The target was the mitochondrial J-type co-chaperone Jac1 of Schizosaccharomyces pombe.

Target sequence: FHSSSCQSEAKNFYKQFEGDISDPPPKGPFDIDLGALKSSYLRKMKTLHPDVAQGKDAALAQRDSAELSKAYNTLKAPLTRAEYILQLQGINPVSEDISNSDPEFLMEIMDVHENISASRDSPEKLLQLSQENQGRKVQEINEIRKAMESSNWDSALLYVNRLRYWNTIDKILHDL

Starting nanobody, numbered sequentially rather than by an antibody scheme: EVQLVESGGGLVQPGGSLTLSCAASGFTFSSNVLAWYRQAPGKKRELVAGITSGGSTVYMDSVKGRFTISRDNAKNSVYLQMNSLRAEDTAVYYCATRTWGSYTYMDVWGQGTLVTVSS

The predicted pose of the binder on its target:
């Protein structure tokens, strides 16, 4: 196996917070202590004041700050964290639409969209649909955690794709 | 207590037809997704057909054009019309639904009804 991700380890998002958060799966847990991550992020942002007095390092300081922010924003959310972990494993997390190959998932998708359309004029039903969708997201995150911590990357990719879809449903419900 | 009860299974010759029925007790079909699954010996259970609360249908490729799922909410029933039956359709057929407390998986299952397609 060649792992090209090993050569980019200097820019590994987890390394940006080394000592403050655990290693990614399979070596460490999928879950991150979000408080520890945020505290580490804020502290490191304060110390990203390079030798700006020299003037010519201003662009480097901006790039390092942007990189840390990208790492933080990627790791703090379960979907983007999982996508990043798949990338570390050499797996393209944005794969083909799985709804075409999974009729059971297609049925769930169709039912959810029909219920949203039928409930447009009912705030109570829309709230219930949102709560149900949060439950779907939690179940997919649980499956992602199990898959990644057991190095089952095919299952992890499957559940990441399902979670991405439910995040899209969240946006639809919030935008009304 | 919530139950699903399948009926209508039996022995049928290749090319024949059979209608499976599934009746609910202890709850009323309304917003539920309803489905038929089947499990042949030594194989994983698989979705055969599903019907959404709004009446949209999904079929596995091998049964498309031969099987028809329908629902009658007033009778708390779901049906599977099976035509042009083949030996590979031999399986135990299960009715299943998802209740409001389940988010992604079928959580109420019937006991199953055996369909045998044999000459």
């Amino acid at each position: 196996f060649h792992s090209s991700s090993c050569q980019s380890e200097a820019k590994n998002f987890y390394k940006q917070f080394e000592g403050d958060i655990s290693d990614p799966p399979p070596k460490g847990p999928f879950d991150i202590d979000l408080g520890a991550l945020k505290s580490s992020y804020l502290r490191k942002m304060k110390t990203l004041h390079p030798d700006v007095a020299q003037g010519k390092d201003a662009a480097l300081a901006q790039r390092d700050s942007a990189e840390l922010s990208k790492a933080y924003n990627t790791l703090k959310a379960p979907l983007t964290r999982a996508e990043y972990i798949l990338q570390l494993q050499g797996i393209n997390p944005v794969s083909e639409d799985i709804s075409n190959s999974d009729p059971e998932f297609l049925m769930e998708i169709m039912d959810v969209h029909e219920n949203i359309s039928a409930s447009r004029d009912s705030p109570e039903k829309l709230l219930q649909l949102s709560q149900e969708n949060q439950g779907r997201k939690v179940q997919e995150i649980n499956e992602i955690r199990k898959a990644m911590e057991s190095s089952n990357w095919d299952s992890a990719l499957l559940y990441v794709n399902r979670l991405r879809y439910w995040n899209t449903i969240d946006k639809i419900l919030h935008d009304l | 207590e919530v139950q699903l009860v399948e009926s209508g299974g039996g022995l049928v010759q290749p090319g024949g037809s059979l209608t499976l029925s599934c009746a609910a007790s202890g709850f009323t079909f309304s917003s539920n997704v309803l489905a038929w699954y089947r499990q042949a010996p030594g194989k994983k259970r698989e979705l055969v057909a599903g019907i959404t609360s709004g009446g949209s249908t999904v079929y596995m490729d091998s049964v498309k054009g031969r099987f028809t799922i329908s629902r009658d909410n007033a009778k708390n029933s779901v049906y599977l019309q099976m035509n042009s039956l083949r030996a590979e359709d031999t399986a135990v057929y299960y009715c299943a639904t998802r209740t409001w407390g389940s988010y992604t998986y079928m959580d109420v299952w019937g006991q199953g009804t055996l369909v045998t397609v044999s000459s």

All structures and binding effects described here were predicted from computer models, and none was measured.

## Step 1: Positions 32, 101 and 102

The predicted outcome of Asn32Trp/Gly101Ser/Ser102Lys for engagement of the target was essentially no change. None of the original residues, one in CDR1 and two in CDR3, had a steady contact with Jac1. The new Lys102 lay against target Gln128 and made a backbone hydrogen bond to target Glu132, which Ser101 only grazed. Trp32 found no partner.

The pose also shifted. Binder Arg98 gained a salt bridge to target Glu104, while binder Gly54 lost its backbone hydrogen bond to target Glu114. Such gains and losses may have cancelled, and the starting design remained the running best.

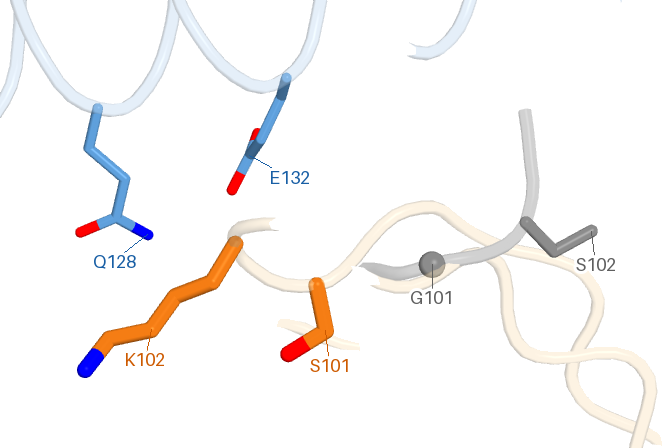
Ser102Lys and Gly101Ser near target Gln128 and Glu132, with the old binder laid onto the new pose, old side chains gray, new ones orange and target residues blue. Here and below, any dashes link polar atoms that lie close in one sampled model; the text follows the consensus of the predictions, so the two can differ.

## Step 2: A ring at position 33

If I had to sum up the prediction for Val33Tyr in a word, it would be neutral. Valine at this CDR1 position rested on target Met107 and Asp111, one helical turn apart, and tyrosine kept the same partners. An aromatic ring generally suits a methionine neighbour, but no benefit showed here, and binder Trp100 lost touch with target Gln128. The substitution was not kept.

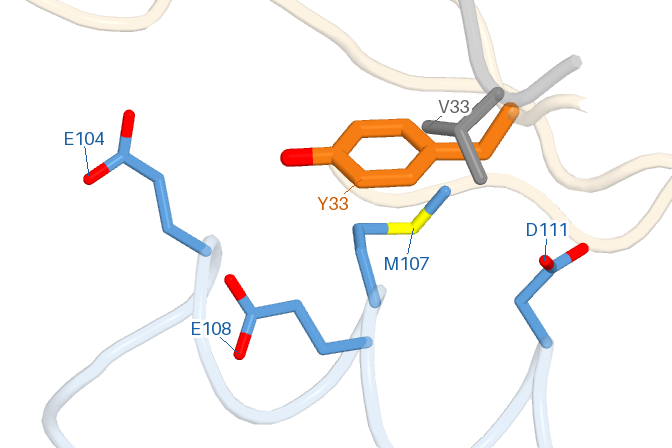
Val33Tyr beside target Glu104, Met107, Glu108 and Asp111.

## Step 3: Two aromatics in CDR1

Given Asn32Trp/Val33Tyr, the binder was expected to bind the target about as before. Tyr33 again lay on target Met107 and Asp111, and Trp32, like the asparagine it replaced, made no lasting contact. Elsewhere, binder Trp100 gained packing against target Gly135 and Arg136, while binder Val58 came away from target Pro103 and Met107. Packing seemed to have been redistributed rather than improved, and the running best stood.

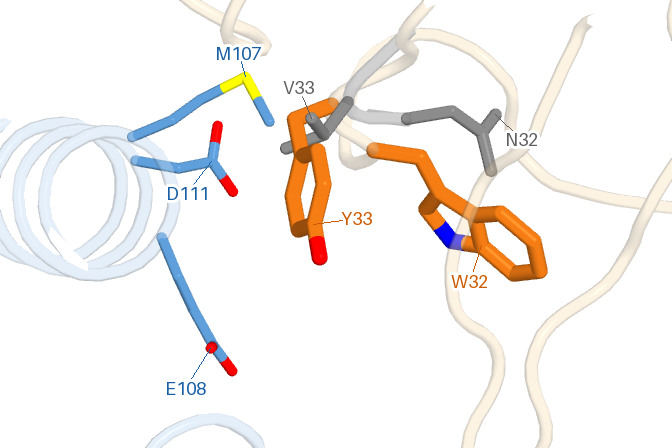
Val33Tyr and Asn32Trp with target Met107, Glu108 and Asp111.

## Step 4: A charge at position 32

Honestly, the Asn32Arg mutant looked like a wash in the models. A positive charge could suit this acidic target surface, but arginine reached it no more steadily than asparagine had. In CDR3, binder Tyr105 picked up a hydrogen bond to target Asp102 and packing against target Glu104 and Arg162, without evident benefit. The starting design was retained.

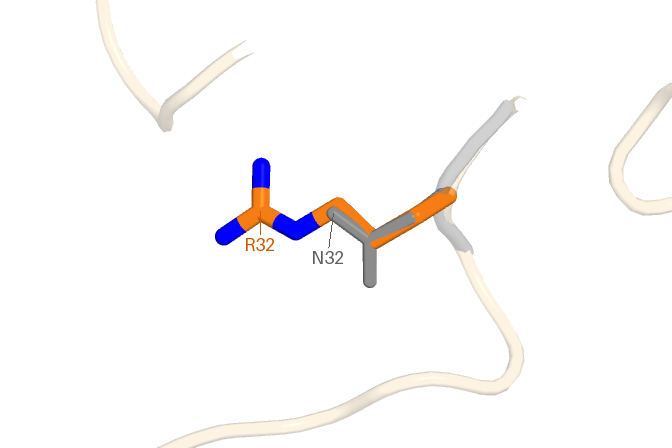
Asn32Arg, with no target residue close enough to be drawn.

## Step 5: Changes across CDR1 and CDR3

Ser31Glu/Thr99Val/Gly101Ser/Ser102Lys strengthened predicted binding to the target. None of the replaced residues had engaged Jac1 consistently. Now Glu31 formed a salt bridge with target Lys125, and Lys102 lay along target Gln131 while its backbone hydrogen bonded to that of target Glu132. Val99 and Ser101 had no stable partners. Binder Trp100 traded target Gln128 for Gly135 and Arg136, and binder Arg98 no longer sat near the like charge of target Arg136.

Better charge pairing and a better seated CDR3 were plausible reasons, although no single substitution could take the credit. All four were carried forward in the new running best.

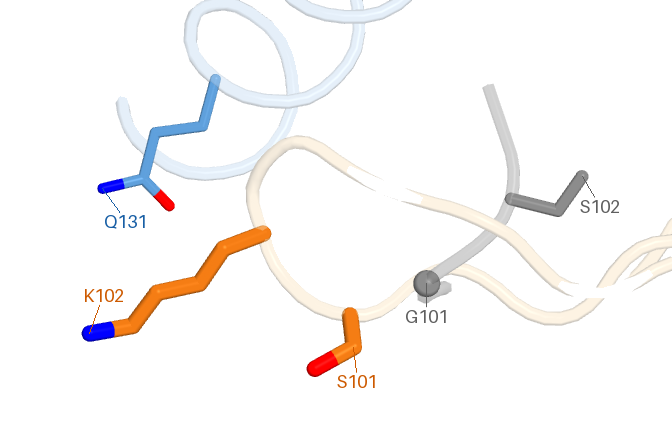
Ser102Lys and Gly101Ser with target Gln131, the old binder laid onto the new pose.

## Step 6: An amide at position 105

All told, the Tyr105Asn variant was predicted to bind the target no differently. The CDR3 tyrosine had leaned on target Gln139, and asparagine hydrogen bonded to it instead, a natural pairing of amides that may have been an even trade. The salt bridge from binder Glu31 to target Lys125 also disappeared, hinting that it was dispensable. The running best kept Tyr105.

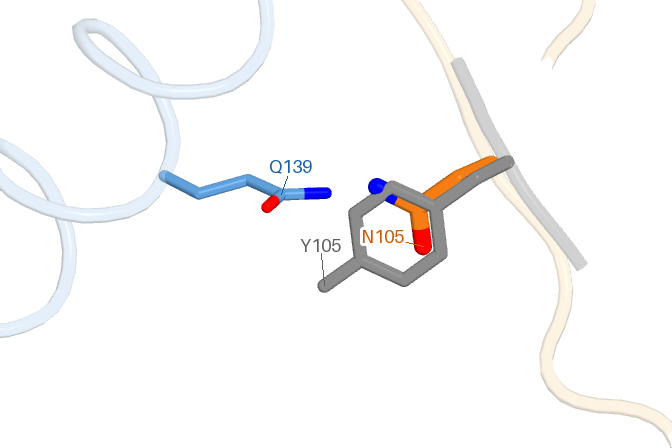
Tyr105Asn next to target Gln139.

## Step 7: Rings at positions 31, 33 and 103

The computed outcome of Glu31Tyr/Val33Tyr/Tyr103His was no appreciable change in engagement. Tyr31 replaced the salt bridge to target Lys125 with packing against that lysine and a backbone hydrogen bond to target Asn115. Tyr33 kept valine's partners. In CDR3, Tyr103 had touched target Gln131 and Gln134, whereas the smaller histidine held only Gln131, adding a hydrogen bond to its backbone.

Binder Val58 also lost contact with target Leu106 and Met110, so a gain in one place could have been masked by a loss in another. The set was not adopted.

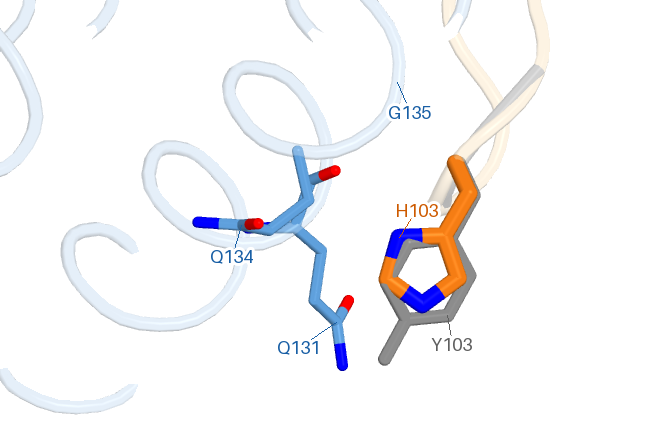
Tyr103His with target Gln131, Gln134 and Gly135.

## Step 8: Lysine at position 100

In a word, the prediction for Trp100Lys was worse, and by a large margin. The CDR3 tryptophan had spread across target Glu132, Gly135 and Arg136. Glycine leaves an open patch on a helix where a broad, flat ring can settle. Lysine formed a salt bridge with target Glu132 but gave up that packing.

Other loops were affected too: binder Glu31 lost its salt bridge, binder Thr52 left target Met110, and binder Ser53 lost its backbone hydrogen bond to target Asp111. The ring probably served as an anchor that a flexible charged chain could not replace. Trp100 stayed.

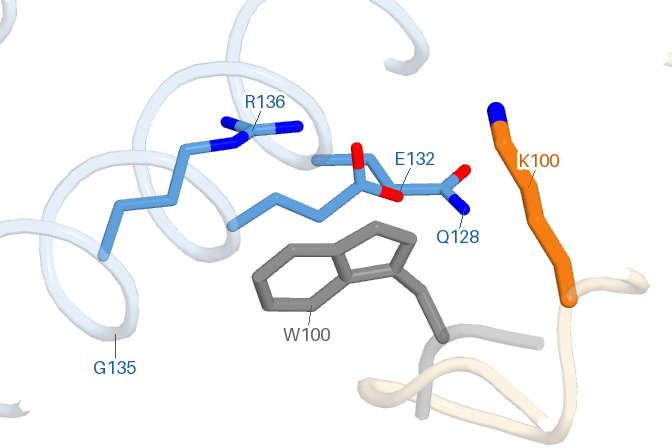
Trp100Lys among target Gln128, Glu132, Gly135 and Arg136.

## Step 9: Position 33 revisited

Given Val33Tyr alone, the running best was expected to bind the target better. Tyrosine once more covered target Met107 and Asp111, as valine had, and binder Val58 lost contact with target Met110. The contacts did not explain why a substitution that was neutral in step 2 now helped. Its value apparently depended on the substitutions from step 5, which is a reason to retest a change when the background differs. Tyr33 joined the running best.

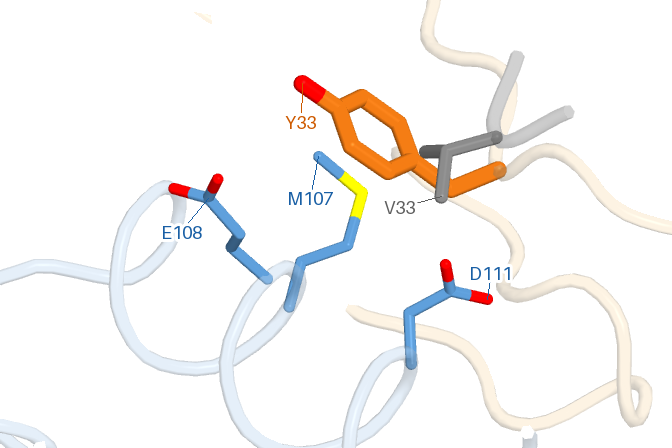
Val33Tyr against target Met107, Glu108 and Asp111.

## Step 10: Three neighbours in CDR1

Honestly, the modelled Glu31Ser/Asn32Tyr/Tyr33Trp mutant looked like a draw. Ser31 gave up the salt bridge to target Lys125 and merely brushed target Asn115. Position 32 still had no firm contact, and Trp33 took over tyrosine's place on target Met107 and Asp111. That site seemed to accept either large ring. The running best was unchanged.

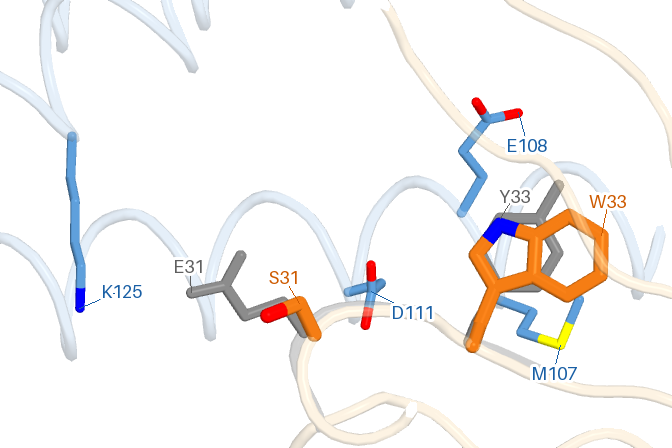
Tyr33Trp and Glu31Ser with target Met107, Glu108, Asp111 and Lys125.

## Step 11: Arginine beside tryptophan

Asn32Arg/Tyr33Trp left predicted binding about the same. Unlike in step 4, Arg32 reached the target, forming a salt bridge with Glu132. Trp33 preserved the existing packing and added a hydrogen bond to target Glu108. However, binder Ser53 lost its hydrogen bond to target Asn115, and binder Trp100 slipped off target Gly135. Those losses, or the cost of stripping water from polar groups, may have offset the new bonds. The pair was set aside.

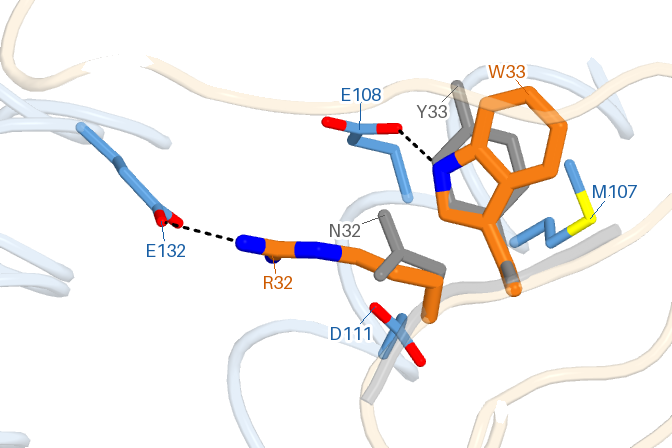
Tyr33Trp and Asn32Arg with target Met107, Glu108, Asp111 and Glu132.

## Step 12: Charges at positions 31 and 32

All told, the Glu31Ser/Asn32Arg variant had much the same computed binding as the running best. One salt bridge effectively replaced another: Ser31 let go of target Lys125 and made a backbone hydrogen bond to target Asn115, while Arg32 paired with target Glu132. Binder Ser53 lost its own bond to Asn115, and some packing around target Pro103 and Met107 went too. The exchange appeared even and was not kept.

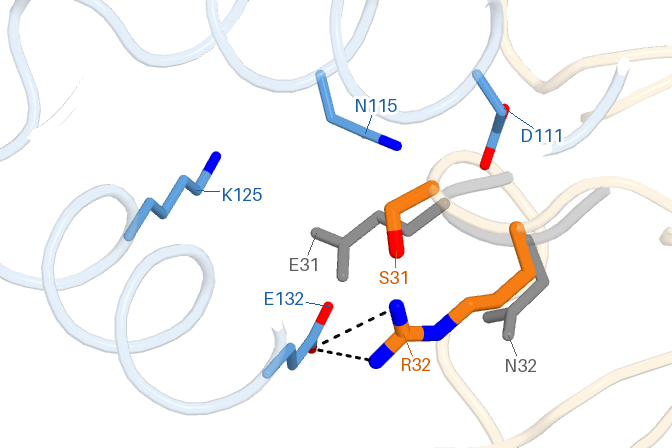
Glu31Ser and Asn32Arg with target Asp111, Asn115, Lys125 and Glu132.

## Step 13: Adding glycine at position 104

For Glu31Ser/Asn32Arg/Thr104Gly, the predicted outcome was no real change. Ser31 and Arg32 behaved as in step 12. In CDR3, Thr104 had no steady contact in the running best, and glycine only skimmed target Gly135, so removing the side chain probably cost little. Binder Trp100 gained contacts with target Glu108 and Gln139, but packing thinned around target Pro103, Glu104 and Met107. The running best stood.

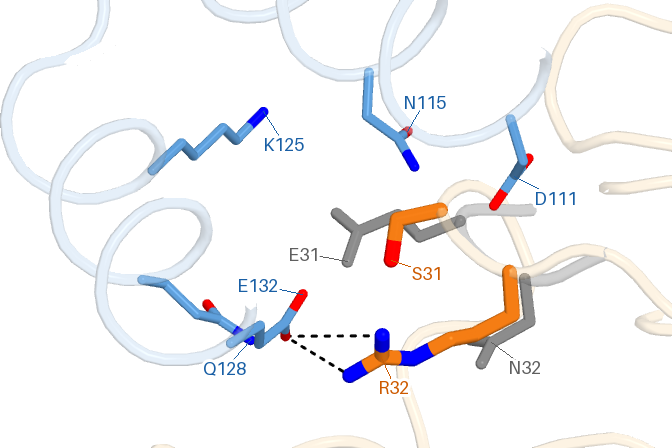
Glu31Ser and Asn32Arg with target Asp111, Asn115, Lys125, Gln128 and Glu132.

## Step 14: Positions 32, 33 and 101

If I had to sum up the prediction for Asn32Arg/Tyr33Trp/Ser101Thr, it would be slightly better. Arg32 gained the salt bridge to target Glu132, and Trp33 kept the packing on target Met107 and Asp111. Only Ser101Thr separated this variant from the neutral one in step 11, yet neither serine nor threonine held a steady target contact. The branched threonine might have influenced the shape of CDR3, but the contacts did not account for the small gain. All three substitutions were kept.

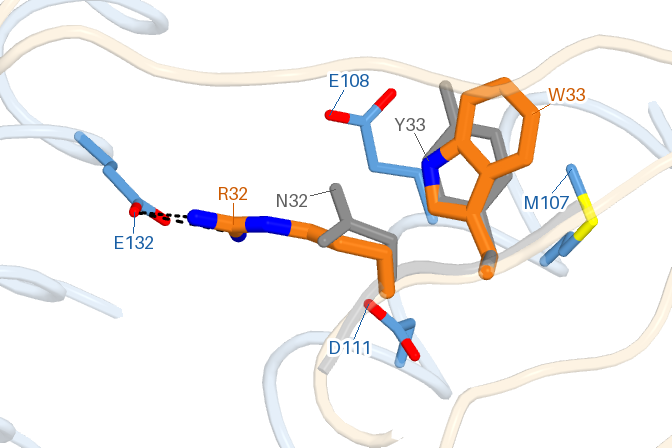
Tyr33Trp and Asn32Arg beside target Met107, Glu108, Asp111 and Glu132.

## What the predictions favored

The best design overall came from step 14. It carried Ser31Glu/Asn32Arg/Val33Trp/Thr99Val/Gly101Thr/Ser102Lys and was predicted to bind far better than the start, with a confidently modelled interface.

Final sequence: EVQLVESGGGLVQPGGSLTLSCAASGFTFSERWLAWYRQAPGKKRELVAGITSGGSTVYMDSVKGRFTISRDNAKNSVYLQMNSLRAEDTAVYYCATRVWTKYTYMDVWGQGTLVTVSS

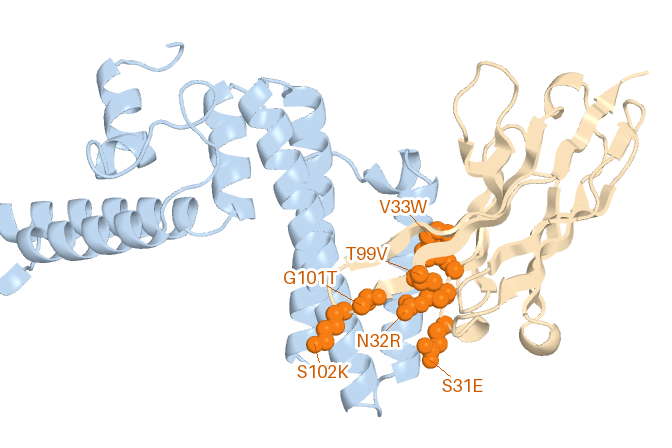
The final complex, with the target pale blue, the binder pale orange and side chains that differ from the start as orange spheres.

The predictions favored large aromatic side chains against two target helices. The clearest case was binder Trp100, over target Glu132 and Arg136. Binder position 33, over target Met107 and Asp111, suited tyrosine or tryptophan once the step 5 substitutions were present.

Around these rings, binder Glu31 and Arg32 paired with target Lys125 and Glu132, although neither salt bridge was decisive by itself. Binder Lys102 and Tyr103 lay against target Gln131, while Val99 and Thr101 accompanied the gains without steady contacts.

Other binder positions carried the interface but were never varied, so their preferences remained untested. Small polar Thr52, Ser53 and Ser56 hydrogen bonded to target Asp111 or Glu114, Tyr37 bonded to target Glu104, and Arg98 paired with target Glu108. Hydrophobic Leu47 and Val58 covered the patch around target Pro103.

The main thing to avoid was trading the ring at binder position 100 for lysine, even with a salt bridge in return. Aromatic bulk at binder position 32 found no partner. Overall, the predictions favored preserving broad aromatic packing first and arranging complementary charges around it.